# Design review: a minibinder for tRNA-(Guanine-N1)-methyltransferase

The target is tRNA-(Guanine-N1)-methyltransferase from Rhodobacterales.

Target sequence: MTQFIDIGATTDIPVRGARIVRTLHGDIALFHTASGAIYAVDEYLEGKAGPLSNGIQHDEKVTDPMRNWIFDLATGEAQGADEGCVGTYEVKVEKGRVLLAVSAVLAQVAAE

Starting binder sequence: SKTFKVTLIVEDKNGKLIEITVVIEVDKDGKITKAKVEYDFPKEPNGRITDFIVVSKEGIFPLNLEIPESQGDLKLVGSKVENLN

All structures and outcomes here are computed predictions, and none has been confirmed by experiment.

## The binder's pairing strand and its flanks

Trial 1 puts serine in place of Phe52, valine in place of Ile60 and arginine in place of Leu76. Predicted binding is far weaker than for the reference, the best design so far and initially the starting binder. The original residues touch target Arg22, Ile5/Val102 and Thr23/Leu24, respectively. The variant has no reliable pose, so lost nonpolar contact is only a likely explanation.

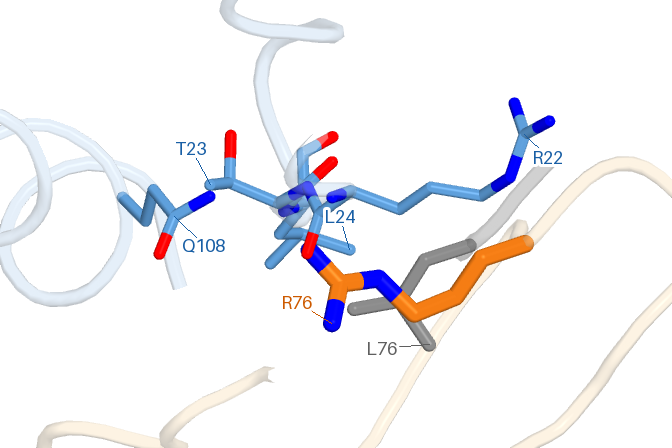
Arginine (orange) in place of Leu76 (gray), overlaid on the reference pose near target Arg22, Thr23 and Leu24 (blue). These views use one predicted model apiece and draw its polar contacts as dashes; the text goes by what most predictions agree on, which may be fewer bonds.

Trial 2, with valine in place of Ile53, lysine in place of Leu76 and serine in place of Val77, is inferior by the score. Binder Ile53 lies against target Ile5, Val21 and Val105 and pairs its backbone with Arg22, while binder Val77 only grazes target Leu24. All three replacements reduce hydrophobicity, but with the variant's placement uncertain, none can be singled out.

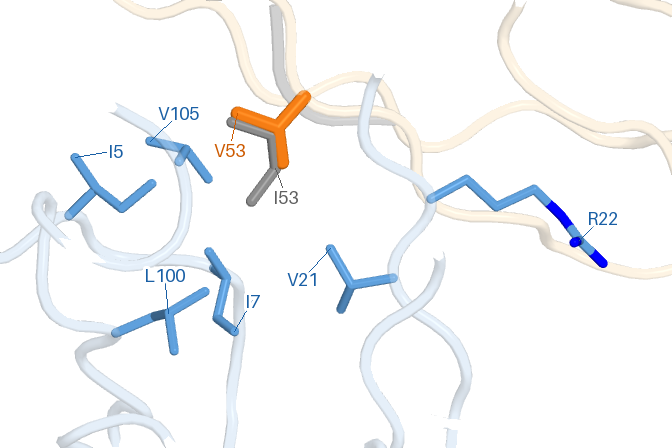
Valine in place of Ile53, overlaid on the reference pose near target Ile5, Val21 and Val105.

In trial 3, glutamine in place of Ile53 is predicted to impair binding. No dependable pose emerges. The target's Ile5, Val21 and Val105 side chains offer an amide no hydrogen-bond partners, which probably makes it costly to bury.

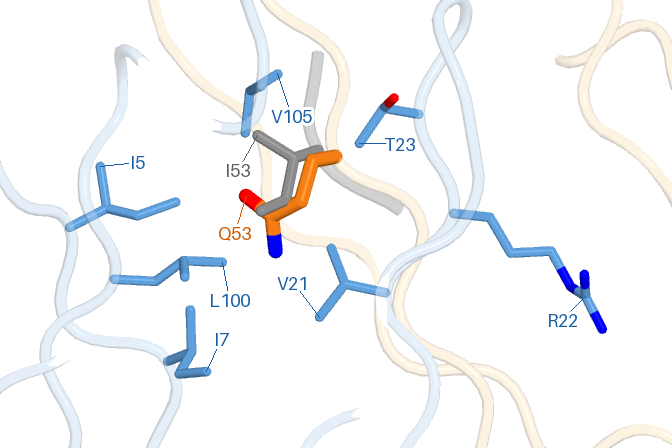
Glutamine in place of Ile53, with target Ile5, Val21 and Val105.

Trial 4 combines arginine in place of Asp51, tryptophan in place of Ile53 and leucine in place of Val55, and is expected to be a much weaker binder. In the reference, Asp51 forms a salt bridge with target Arg19, and Val55 touches target Val105 and Val109. The variant cannot be placed reliably; charge repulsion and crowding are both plausible causes.

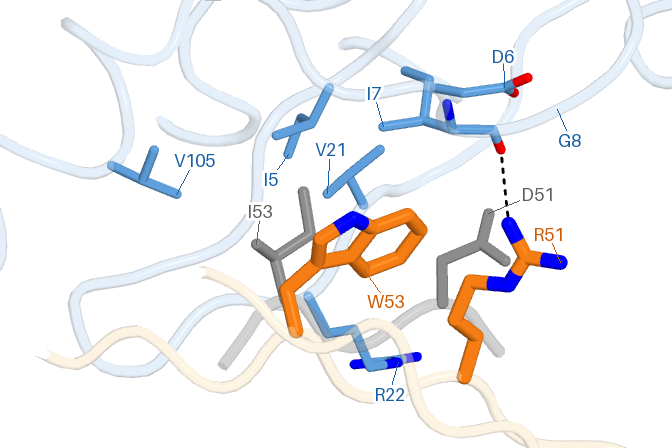
Tryptophan in place of Ile53 and arginine in place of Asp51, with target Ile5, Ile7, Val21 and Arg22.

Trial 5 has glutamate in place of Ile53, and predicted binding is far weaker. Its contacts are unresolved, but a larger penalty than glutamine's fits a nonpolar target patch that accepts a charge even less readily than an amide.

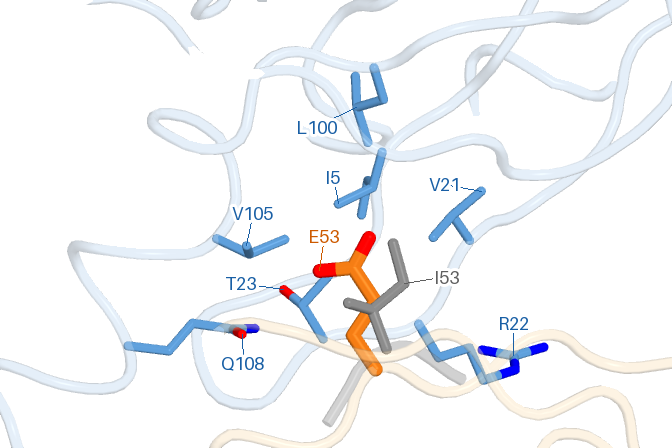
Glutamate in place of Ile53, overlaid on the reference pose near target Ile5, Val21 and Val105.

Trial 6 brings arginine in place of Ile53, aspartate in place of Asn64 and phenylalanine in place of Leu76, a set predicted to be severely damaging. Binder Asn64 only brushes target Arg19 in the reference. Without a trustworthy pose, the charge at binder position 53 is a reasonable suspect, though the other replacements may contribute.

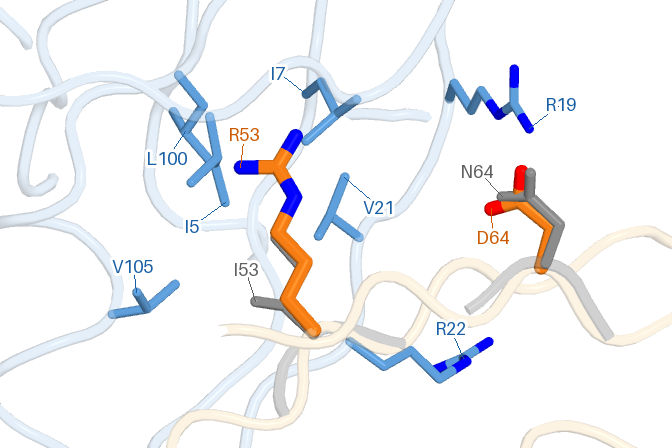
Arginine in place of Ile53 and aspartate in place of Asn64, overlaid on the reference pose near target Ile5, Arg19 and Val21.

## Around target Arg22, Thr23 and Leu24

In trial 7, proline in place of Leu76 is predicted to be tolerated, ranking about level with the reference. Its contacts shift from target Thr23 and Leu24 to Arg22 and Thr23. Binder Val55 gains target Leu106, while binder Ile53 loses target Val105. These exchanges may cancel out, and proline is not carried forward.

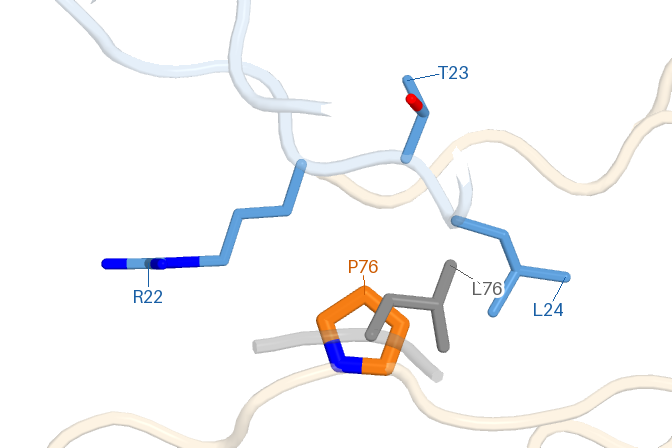
Proline in place of Leu76, with target Arg22, Thr23 and Leu24.

Trial 8 uses isoleucine in place of Phe52, valine in place of Ile60 and phenylalanine in place of Leu76. It is far inferior by the score, and no convincing pose shows why. All three positions stay nonpolar, which suggests that shape matters as well as hydrophobicity.

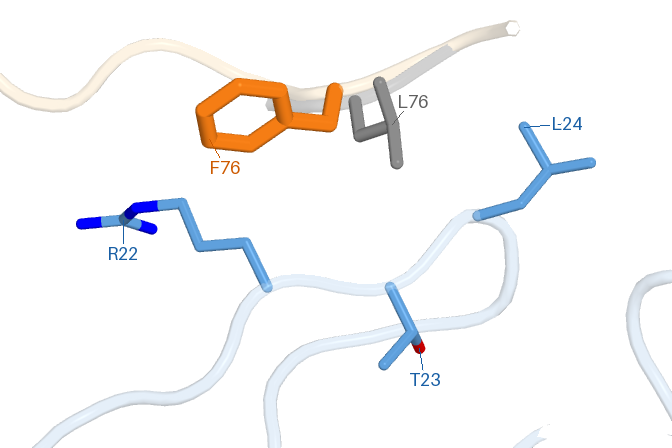
Phenylalanine in place of Leu76, overlaid on the reference pose near target Arg22, Thr23 and Leu24.

With aspartate in place of Phe52, leucine in place of Ile60 and asparagine in place of Val77, trial 9 is expected to be a weaker binder. Aspartate could in principle attract target Arg22, but it removes the ring that rests against that residue. The binding geometry is uncertain, and the three effects cannot be separated.

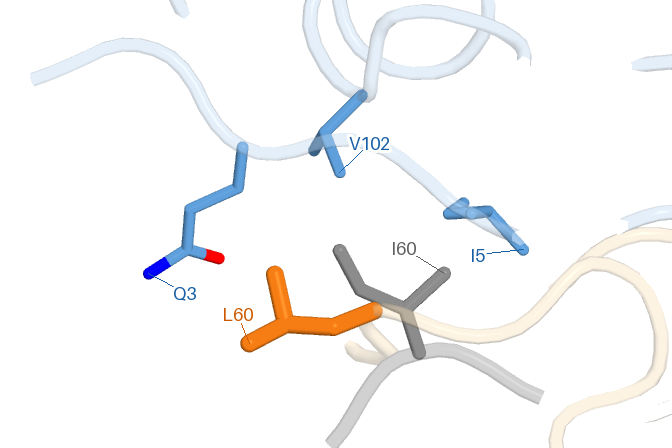
Leucine in place of Ile60, with target Gln3, Ile5 and Val102.

## Along the target strand from Arg19 to Arg22

Trial 10 puts glycine in place of Asp51, aspartate in place of Phe52 and tyrosine in place of Asn64. This is predicted to impair binding greatly. The side chains that met target Arg19, Val21 and Arg22 from binder positions 51 and 52 are gone. Glycine may also loosen the strand, although no reliable pose confirms this.

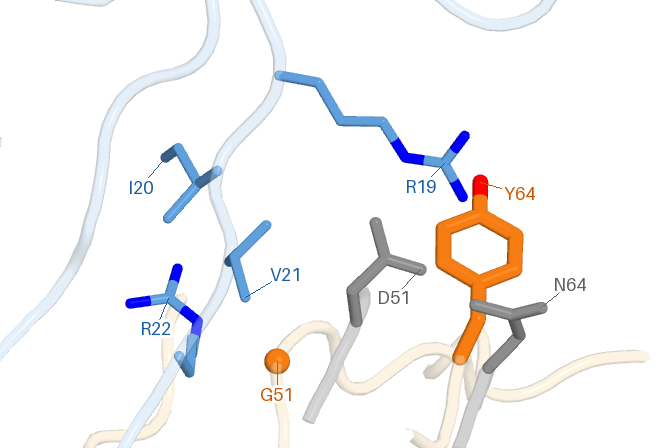
Glycine in place of Asp51 and tyrosine in place of Asn64, overlaid on the reference pose near target Arg19 through Arg22.

In trial 11, leucine in place of Ile49 leaves predicted binding essentially unchanged. Isoleucine only skims target Arg19 and leucine makes no consistent contact, so little seems at stake, even though binder Val55 loses target Val109. The starting binder remains the reference.

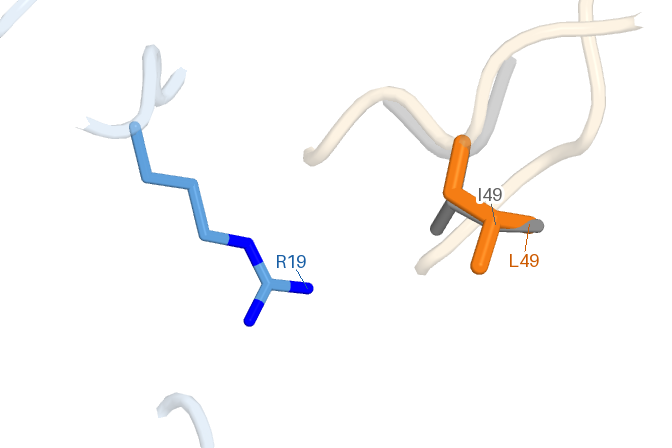
Leucine in place of Ile49, with target Arg19.

Trial 12 has threonine in place of Asp51, and predicted binding is far stronger. The salt bridge to target Arg19 becomes a hydrogen bond, the Val21 contact persists, and backbone pairing with Arg22 extends to Ile20. Binder Asn64 also gains a hydrogen bond to the backbone of target Ile7.

Threonine is β-branched and suits a strand better than aspartate does, so it probably helps the two backbones align. That appears to be worth more here than the charge pair. This variant becomes the reference.

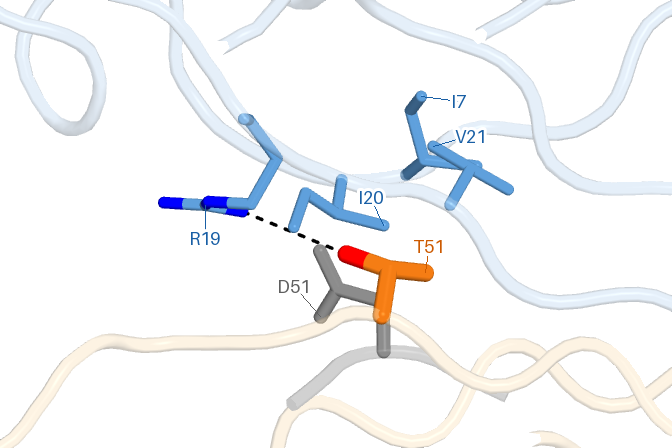
Threonine in place of Asp51, with target Ile7, Arg19, Ile20 and Val21.

Trial 13 adds glutamate in place of Arg48, arginine in place of Ile53 and lysine in place of Leu76, and is far inferior by the score. Binder Arg48 has only marginal contact with target Ile20, Ser53 and Asn54, whereas binder Ile53 and Leu76 make steady contacts. Charging those two nonpolar positions is the likelier cause, though the variant's pose is unresolved.

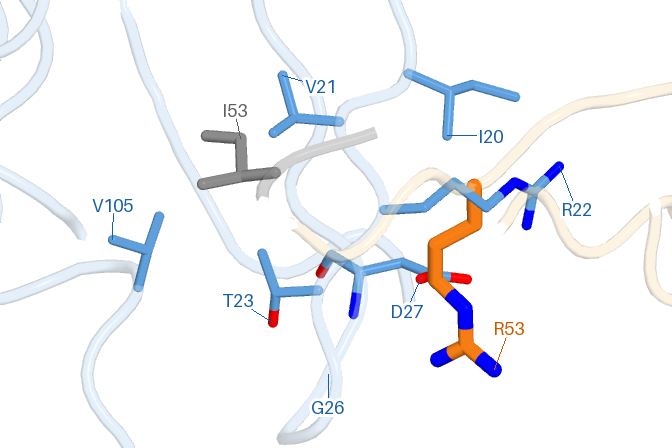
Arginine in place of Ile53, overlaid on the reference pose near target Val21, Thr23 and Val105.

Trial 14 combines isoleucine in place of Thr50, tyrosine in place of Phe52 and lysine in place of Gly72, a set predicted to be advantageous. Ile50 reaches target Ile20 as well as Arg22. Tyr52 keeps the ring's contact with target Arg22 and adds a hydrogen bond. Lys72 bonds to the same arginine through its backbone, where glycine had no lasting contact.

Meanwhile, binder Asp73 loses its salt bridge to target Arg22, and binder Val55 loses target Val105. The added packing and hydrogen bonds presumably outweigh these losses, but no single replacement can take the credit. All three join Thr51 in the reference.

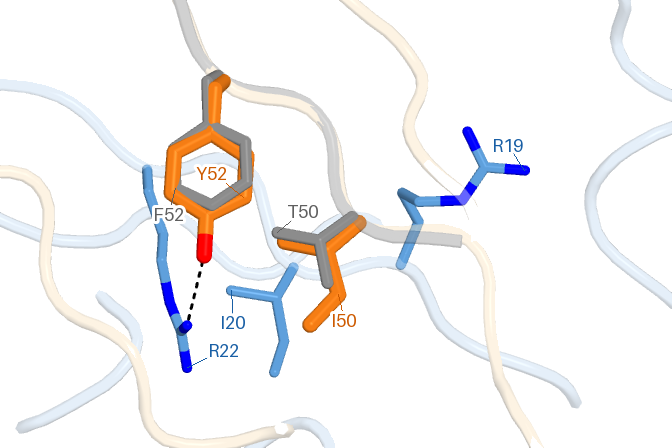
Isoleucine in place of Thr50 and tyrosine in place of Phe52, with target Arg19, Ile20 and Arg22.

## Target Ile5, Ile7 and the neighbouring helix

Trial 15 uses leucine in place of Ile60, isoleucine in place of Pro62 and methionine in place of Lys72. Predicted binding is weaker. Ile60 spans target Ile5, Val102 and Leu106, but leucine retains only Ile5. Pro62 meets target Ile5 and Ile7, but isoleucine retains only Ile7. Binder Asn64 loses its hydrogen bond to target Ile7, and binder Ile53 loses target Thr23.

Met72 preserves the backbone bond to target Arg22, so a poorer fit at binder positions 60 and 62 is the more plausible explanation.

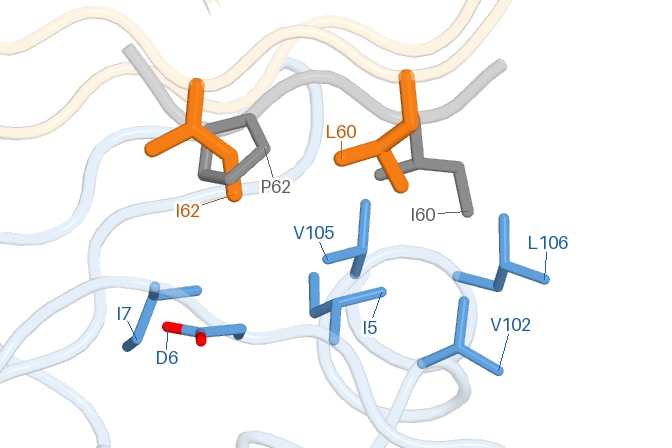
Leucine in place of Ile60 and isoleucine in place of Pro62, with target Ile5, Ile7, Val102 and Leu106.

Trial 16, with threonine in place of Ile50, methionine in place of Ile60 and valine in place of Leu76, is expected to be a much weaker binder. Thr50 and Met60 keep the same target partners, while the shorter Val76 holds target Leu24 but loses Thr23. Binder Ile53 also loses target Thr23, and binder Ile49 loses its backbone hydrogen bond to target Arg19. Loosening at both ends of the paired strand may contribute, though the contacts do not fully explain so large a drop.

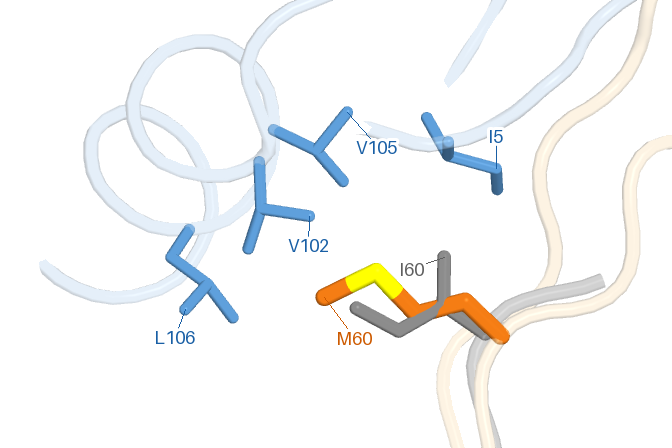
Methionine in place of Ile60, with target Ile5, Val102, Val105 and Leu106.

## The whole interface

The best design overall is that of trial 14, which carries Ile50, Thr51, Tyr52 and Lys72. It is far superior to the start by the score, and its interface is predicted with confidence.

Final binder sequence: SKTFKVTLIVEDKNGKLIEITVVIEVDKDGKITKAKVEYDFPKEPNGRIITYIVVSKEGIFPLNLEIPESQKDLKLVGSKVENLN

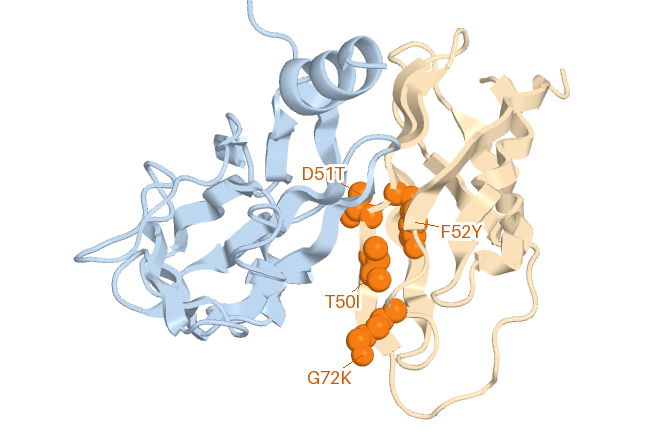
The final complex, with the target pale blue, the binder pale orange and side chains that differ from the start as orange spheres.

The predictions favor a binder strand that pairs its backbone with target Ile20 and Arg22. Threonine at binder position 51 has the clearest support, and position 53 is best kept as isoleucine against target Val21 and Val105. A branched nonpolar residue at 50, a hydrogen-bonding aromatic at 52 and a backbone contact from 72 to target Arg22 are favored as a group.

Beside that strand, binder Ile60 and Pro62 cover target Ile5, Ile7, Val102 and Leu106, while binder Asn64 bonds to the backbone of target Ile7. Binder position 76 suits a nonpolar residue that reaches target Thr23, as leucine and proline do.

Above all, the predictions argue against polar or charged side chains at binder position 53. They also disfavor replacing Ile60, removing the ring at 52 and putting a positive charge at 76, although that evidence comes only from combined replacements.